User: A lone phenylalanine stands among the mostly polar and charged residues of a helical site on Altered inheritance of mitochondria protein 41, a mitochondrial protein from Eremothecium. What does a minibinder need in order to settle there?

Target sequence: MLMNSAARPMLLFRALARRSASSQAYTDALAHLKQDLKKAMLAKDDTKKTTIRSLLATIKNKEIDSRDKPLDHFALHDIYSKLVAQRRESIDGFLKNGRDDLVQKEQLEMQLIQAYMAALPVASAEELAARADAFLHELKSTHGALPLPKVFAQVSWPTVAQDWNASPAAVRSALAAAFKKSS

Starting binder: NKKLSEALKAIEARLSKVDDLDDETAEEIMRRVKQDPEVKILALALLRYEGRSDKFRRFADWISANI

Predicted complex (target, then binder):
Amino acid sequence: MLMNSAARPMLLFRALARRSASSQAYTDALAHLKQDLKKAMLAKDDTKKTTIRSLLATIKNKEIDSRDKPLDHFALHDIYSKLVAQRRESIDGFLKNGRDDLVQKEQLEMQLIQAYMAALPVASAEELAARADAFLHELKSTHGALPLPKVFAQVSWPTVAQDWNASPAAVRSALAAAFKKSS
Amino acid sequence: NKKLSEALKAIEARLSKVDDLDDETAEEIMRRVKQDPEVKILALALLRYEGRSDKFRRFADWISANI
């Protein structure tokens, strides 16, 4: 191999382009949230304002915790997904305690977060579930029945986000769900 | 759950007594939240929604990040 001066810029361009596309999606999503906060403040939409401020605070805290690893839009999708799950849990709790007024408020926040989550360029839940099913089906035909840890060992984790268009955590969760369904 | 319902009522009662978040209320909520993850989720929702000052939202965000 000879890595001359001309070849090095090409390799750097590919790496920078790949990083820039993921960084651009993250940057665009943050800009969209900040623009929507401005609009919500002007419209005096308290629910949207409060929701977006909490989203931005959560994202900032995660950025601080992840100083060594810059966040990308897959990580942002994981953040939104966790916040949606928290709203589902609170809805269940308020329903069990007869607090329909608070259920309605949680549903409004959840719908806003789901809209921001859906706007991210990642695989949908349906696409991810279908891919997990197909992966297990192919694995069964080539390797026989495998326990879940050995299914995970068959995934190329260093490239999984690119391959599956989903975060590693989302892929792991989708495979676990597909595995439980097929067992 | 009776225990969860009682905790929720206690938090709401405490929140209704104050005009703005004070140290005693914050300590009470933190104590209850640390004891039960189900209480945490519902308390965070209550802190966000009551038309309260931004101090309540910041407290909820802090709990979510640190507790």

Advisor: All structures and binding effects described here are computer predictions, not laboratory measurements. That phenylalanine, target Phe94, meets binder Leu8, Leu42 and Ala45. The binder's third helix supplies most of the interface, flanked by its first and fourth. Each variant adds binder mutations to the incumbent, the best design so far, and is judged against it.

User: Binder Glu12 forms a salt bridge with target Arg99, and binder Leu46 rests on target Leu102. Suppose p.Glu12Asp and p.Leu46Lys were present. Would this become a poorer binder?

Advisor: Yes, it is predicted to be poorer, so the starting design stays. Neither new residue keeps a steady contact, and the binder shifts. Aspartate may be too short to reach, and lysine may suit the leucine patch poorly, but their effects cannot be separated.

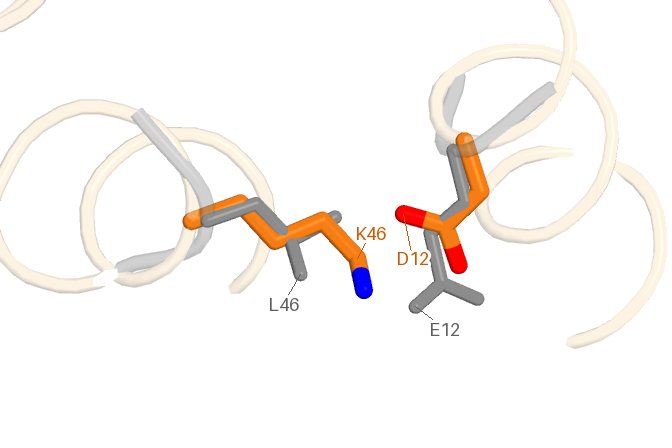
Close-up of p.Glu12Asp and p.Leu46Lys, old side chains gray and new ones orange, with no target residue (blue elsewhere) near enough to draw. Each close-up shows one of several predicted models, with close polar atoms joined by dashes; the text follows the consensus of the predictions, so the two can differ.

User: Binder Leu8 touches target Phe94, and binder Ile41 lies against target Gln86, Glu89 and Ser90. Binder Arg48 pairs with target Glu106 and Glu109, beside target Arg87. Would p.Leu8Tyr, p.Ile41Leu and p.Arg48Tyr together be affinity-maturing?

Advisor: No, they erode predicted affinity severely, and no reliable binding arrangement emerges. Losing the arginine's salt bridges is a plausible cause, though any of these mutations could contribute.

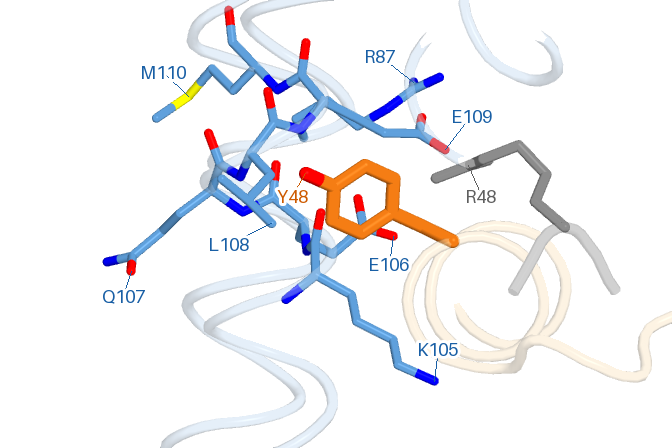
The p.Arg48Tyr mutation overlaid on the incumbent's pose, near target Arg87, Glu106 and Glu109.

User: Binder Ala45 nestles against target Phe94 and Glu106. Is p.Ala45Arg neutral for binding?

Advisor: No, it is computed to be highly detrimental. The binder can no longer be placed with confidence, probably because a space that fits a methyl group cannot take arginine, even with a glutamate nearby.

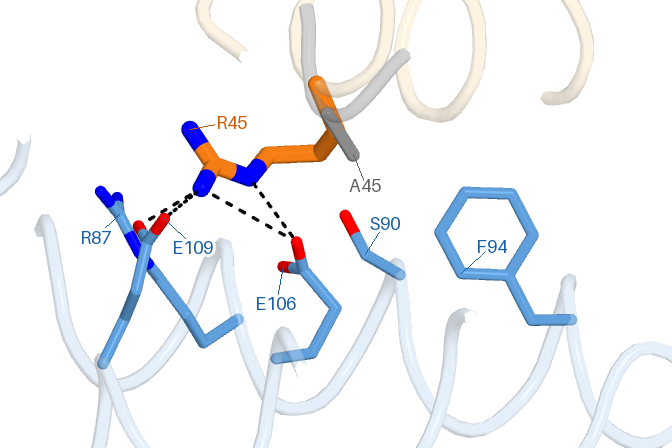
The p.Ala45Arg mutation among target Arg87, Ser90, Phe94, Glu106 and Glu109.

User: Binder Glu38 has no lasting target contact, while binder Leu46 touches target Leu102. After p.Glu38Asp and p.Leu46Glu, does the binder bind more or less avidly?

Advisor: Less avidly, the prediction suggests. Binder Glu46 gains a salt bridge to target Arg99, but the pose shifts and binder Arg48 loses target Glu109. The new charge pair may not repay what it displaces.

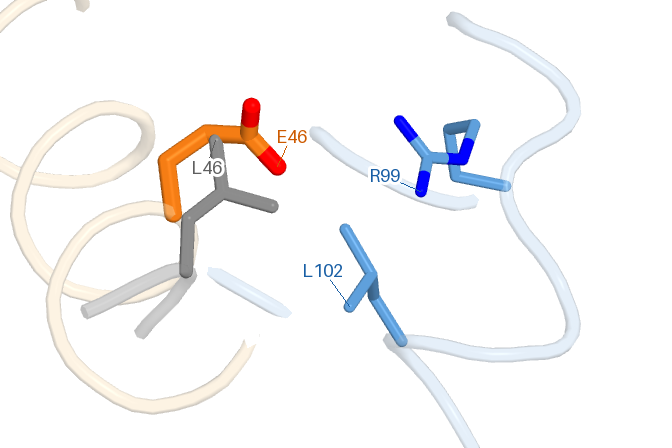
The p.Leu46Glu mutation with target Arg99 and Leu102.

User: Binder Ile41 covers target Gln86, Glu89 and Ser90. Binder Tyr49 lies on target Lys105 and Glu106, hydrogen-bonding to the latter. If p.Ile41Arg and p.Tyr49Leu were the only differences from the incumbent, would binding remain the same?

Advisor: No, modelled binding decreases sharply, leaving no trustworthy complex. Leucine cannot supply the hydrogen bond, and arginine may crowd the target helix. Either could be responsible.

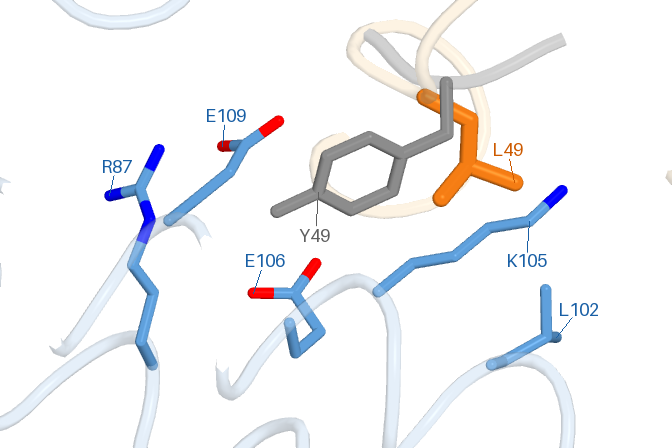
The p.Tyr49Leu mutation near target Leu102, Lys105 and Glu106.

User: Binder Leu42 contacts target Ser90, Gly93 and Phe94, and binder Arg57 contacts target Thr50 and Arg53. Are p.Leu42Gln and p.Arg57Phe expected to be affinity-enhancing or affinity-reducing?

Advisor: They are expected to be enhancing, and this variant becomes the incumbent. Binder Gln42 stays on target Gly93 and Phe94, while binder Phe57 covers target Thr50, Arg53 and Ser54. New hydrogen bonds join the backbone of binder Gly51 to target Arg53, and binder Asp61 to target Thr58. Trading a positive charge for a ring beside target Arg53 may help, though neither mutation is tested alone.

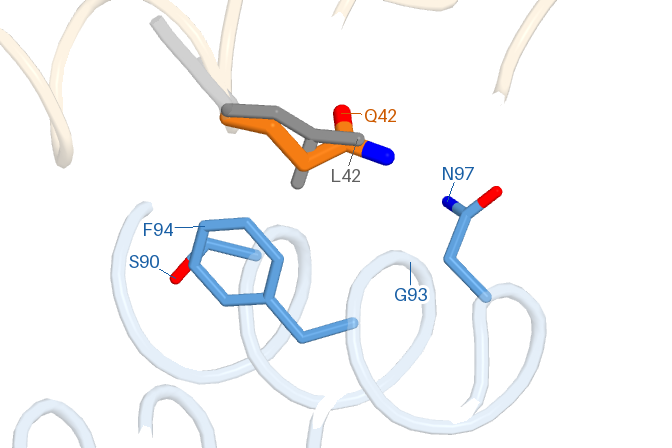
The p.Leu42Gln mutation with target Ser90, Gly93, Phe94 and Asn97.

User: Binder Arg48 now touches target Ser54 and Arg87 while bridging target Glu106 and Glu109. Suppose p.Arg48Gln were present. Would the binder be poorer?

Advisor: Yes, far poorer in the prediction, with no convincing placement. Glutamine is polar but shorter and uncharged, which suggests that the glutamates need a long, positive partner.

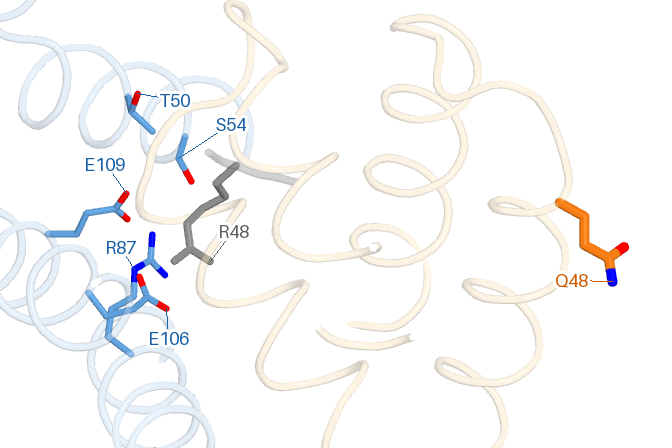
The p.Arg48Gln mutation overlaid on the incumbent's pose, near target Ser54, Arg87, Glu106 and Glu109.

User: Besides binder Arg48 on those glutamates, binder Asp54 forms a salt bridge with target Arg53. Is combining p.Arg48Met with p.Asp54His neutral?

Advisor: No, it is predicted to be very detrimental, and the binder's position becomes uncertain. Both mutations remove a charge that complements the target, and methionine's long nonpolar chain apparently does not compensate.

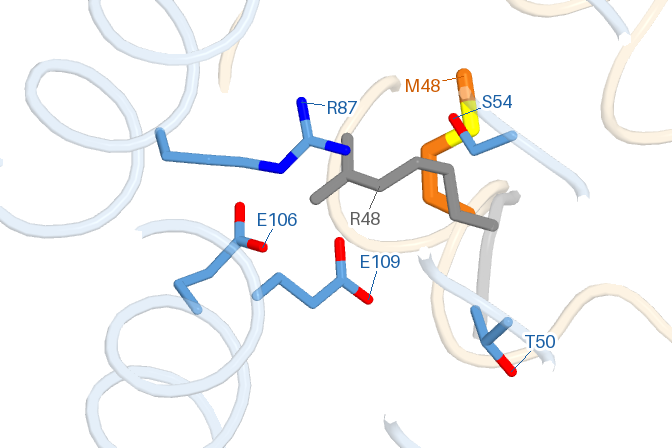
The p.Arg48Met mutation overlaid on the incumbent's pose, near target Arg87, Glu106 and Glu109.

User: Binder Leu44 grazes target Gln86, binder Tyr49 contacts target Leu102, Lys105 and Glu106, and binder Glu50 has no steady partner. Would p.Leu44Met, p.Tyr49His and p.Glu50Gln count as affinity-maturing?

Advisor: Yes, they mature predicted affinity, and all are carried forward. Binder His49 retains target Lys105 and the hydrogen bond to target Glu106, while binder Met44 and Gln50 add no contacts. Elsewhere, binder Leu4 meets target Asn97 and binder Leu46 meets target Leu102. The contacts do not single out a cause.

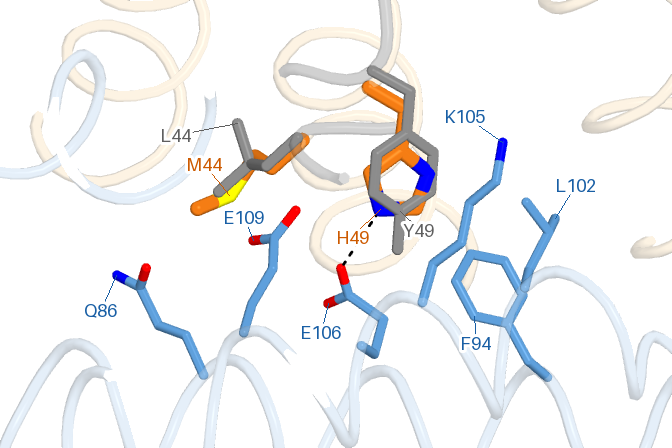
The p.Tyr49His and p.Leu44Met mutations near target Gln86, Leu102, Lys105 and Glu106.

User: Binder Met44 only brushes target Gln86. After p.Met44Ala, is binding more or less avid?

Advisor: Apparently neither; computed binding looks unchanged, and the incumbent keeps methionine. Alanine has no steady target contact. Binder Arg58 gains target Ala57 and Asn61 as some other contacts lapse. The side chain at binder position 44 seems to contribute little.

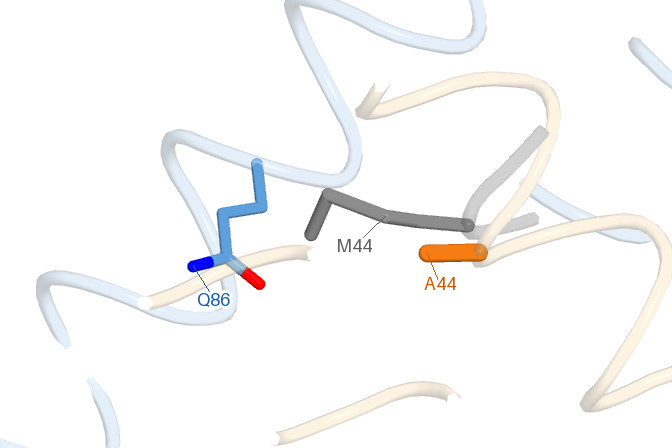
The p.Met44Ala mutation with target Gln86.

User: Binder Ile41 still sits on target Gln86, Glu89 and Ser90. If p.Ile41Thr were the only difference, would binding remain the same?

Advisor: No, it is predicted to increase, making this the incumbent. Threonine keeps those neighbours and adds a hydrogen bond to the backbone of target Ser90. Branched like isoleucine but bearing a hydroxyl, it probably suits this polar patch better.

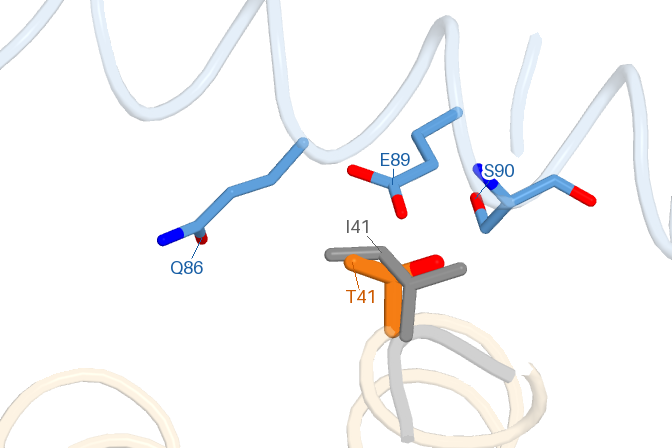
The p.Ile41Thr mutation with target Gln86, Glu89 and Ser90.

User: Binder Arg48 pairs with target Glu106 and Glu109, yet lies against the like charge of target Arg87. Is p.Arg48Ile expected to enhance or reduce affinity?

Advisor: It is expected to reduce it greatly. The binder adopts a different pose, with its Ile48 on target Lys34, Lys38 and Met41. The salt bridges seem to locate the binder and to outweigh any repulsion.

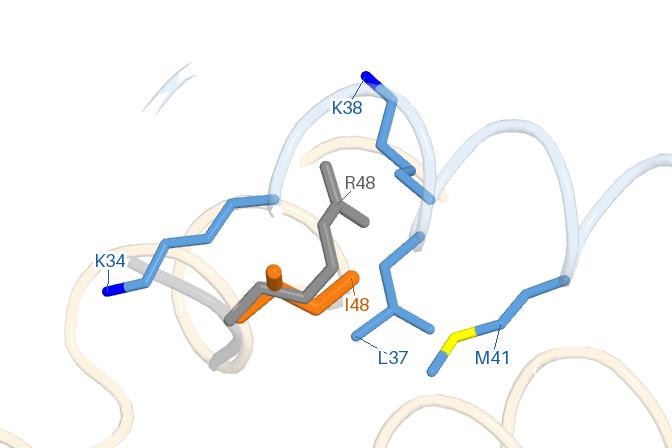
The p.Arg48Ile mutation with target Lys34, Leu37, Lys38 and Met41, the incumbent overlaid on the variant's pose.

User: Binder Glu12 pairs with target Arg99, and binder Arg48 with the target glutamates. Suppose p.Glu12Tyr and p.Arg48Tyr were present. Would this be a poorer binder?

Advisor: Yes, a much poorer one as modelled, without a dependable pose. Tyrosine can hydrogen-bond, but it presumably cannot stand in for either charge.

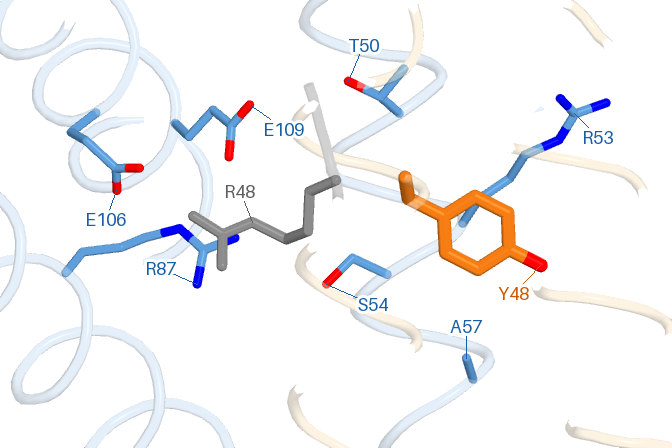
The p.Arg48Tyr mutation near target Arg53, Ser54, Arg87, Glu106 and Glu109.

User: Binder Phe59 makes no consistent contact with the target. Would p.Phe59Leu be considered affinity-maturing?

Advisor: No, predicted affinity stays flat, so phenylalanine remains. Leucine also stays off the target, which likely explains the tolerance. Added packing between binder Asp61 and target Asn61 brings no evident benefit.

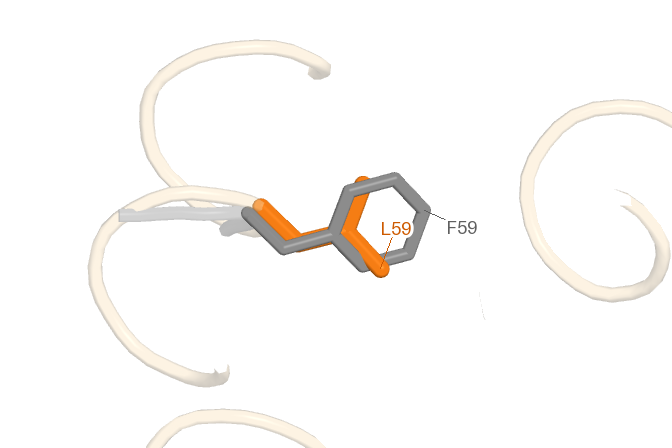
The p.Phe59Leu mutation, with no target residue near enough to draw.

User: Binder His49 rests on target Lys105 and Glu106 and now hydrogen-bonds to target Glu106 and Glu109. Is the reversion p.His49Tyr neutral?

Advisor: Yes, it is computed to be about neutral, and histidine stays. Tyrosine gives up the bond to target Glu109 but reaches target Leu102, perhaps an even trade. This cautions against crediting histidine alone for the earlier gain.

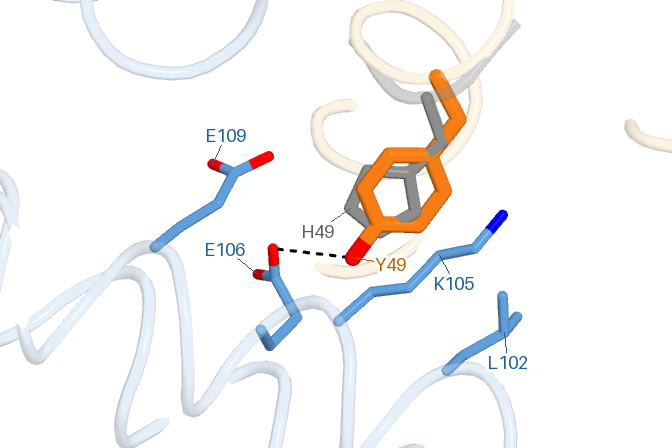
The p.His49Tyr mutation with target Leu102, Lys105, Glu106 and Glu109.

User: Binder Glu12 pairs with target Arg99, binder Ala45 fits against target Phe94 and Glu106, and binder Arg52, in a loop, skims target Arg53. After p.Glu12Arg, p.Ala45Asp and p.Arg52Lys, does the binder bind more or less avidly?

Advisor: Far less avidly, it seems from the prediction, which yields no credible complex. Binder Arg12 would face target Arg99, and binder Asp45 would press against target Glu106, so repulsion and crowding are likely culprits.

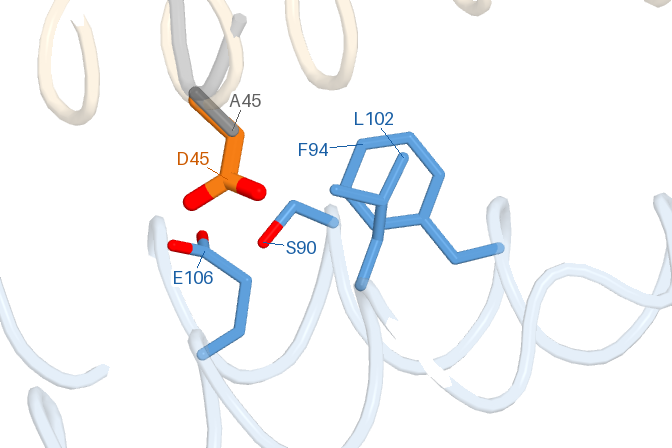
The p.Ala45Asp mutation overlaid on the incumbent's pose, with target Ser90, Phe94, Leu102 and Glu106.

User: If p.Glu12Trp, replacing the binder's salt-bridge partner for target Arg99, were the only difference, would binding remain the same?

Advisor: No, modelled binding decreases. Tryptophan finds no stable partner, and binder His49 loses its bond to target Glu109. This lone mutation suggests that the salt bridge helps, although the binder can dock without it.

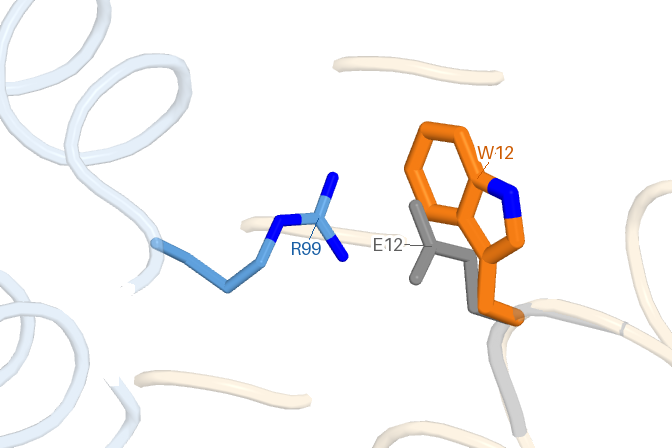
The p.Glu12Trp mutation with target Arg99.

User: Binder Leu8 lightly touches target Phe94 and Asn97, a helical turn from binder Glu12 and its bridge to target Arg99. Are p.Leu8Val and p.Glu12Met expected to be enhancing or reducing?

Advisor: They are expected to be strongly reducing, with no well-defined pose. Methionine cannot form the bridge, and valine, shorter and less suited to helices, may further unsettle the first helix.

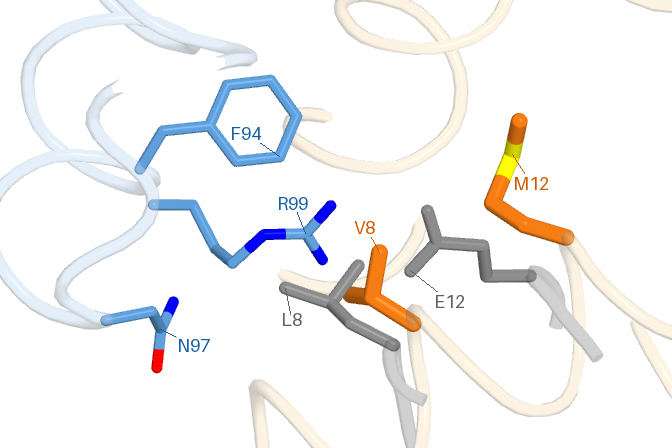
The p.Leu8Val and p.Glu12Met mutations overlaid on the incumbent's pose, with target Phe94, Asn97 and Arg99.

User: Which design comes out best overall?

Advisor: The incumbent carrying p.Ile41Thr, p.Leu42Gln, p.Leu44Met, p.Tyr49His, p.Glu50Gln and p.Arg57Phe. It is predicted to bind far better than the starting design, with a confidently modelled interface.

Final binder: NKKLSEALKAIEARLSKVDDLDDETAEEIMRRVKQDPEVKTQAMALLRHQGRSDKFFRFADWISANI

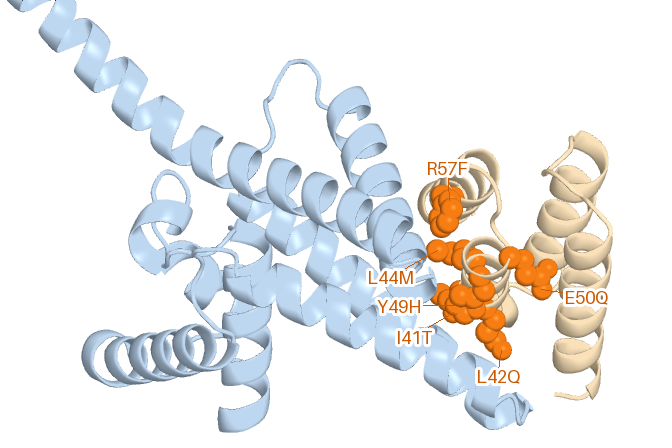
The whole final complex, target pale blue and binder pale orange, with side chains that differ from the start as orange spheres.

User: What does this target want from a binder?

Advisor: Above all, the predictions favor binder Arg48 against target Glu106 and Glu109, and a small residue, binder Ala45, beside target Phe94. Acidic residues flank them, with binder Glu12 meeting target Arg99 and binder Asp54, never mutated alone, meeting target Arg53.

They also favor a small hydroxyl side chain at binder position 41, near target Ser90, and a hydrogen-bonding ring, histidine or tyrosine, at 49. Binder Gln42 and Phe57 are favored as a pair. In the final complex, the glutamine lies on target Phe94 and hydrogen-bonds to target Asn97, while the ring rests against target Arg53. Binder Asp61 bonds to target Thr58 and Asn61, and binder Ser64 to target Gln86. Binder positions 44 and 59 appear more forgiving.

The predictions argue against removing the charge at binder position 48, putting bulk or charge at 45, or replacing the glutamate at 12. Charge at 46 is also suspect, though it appears only alongside other mutations.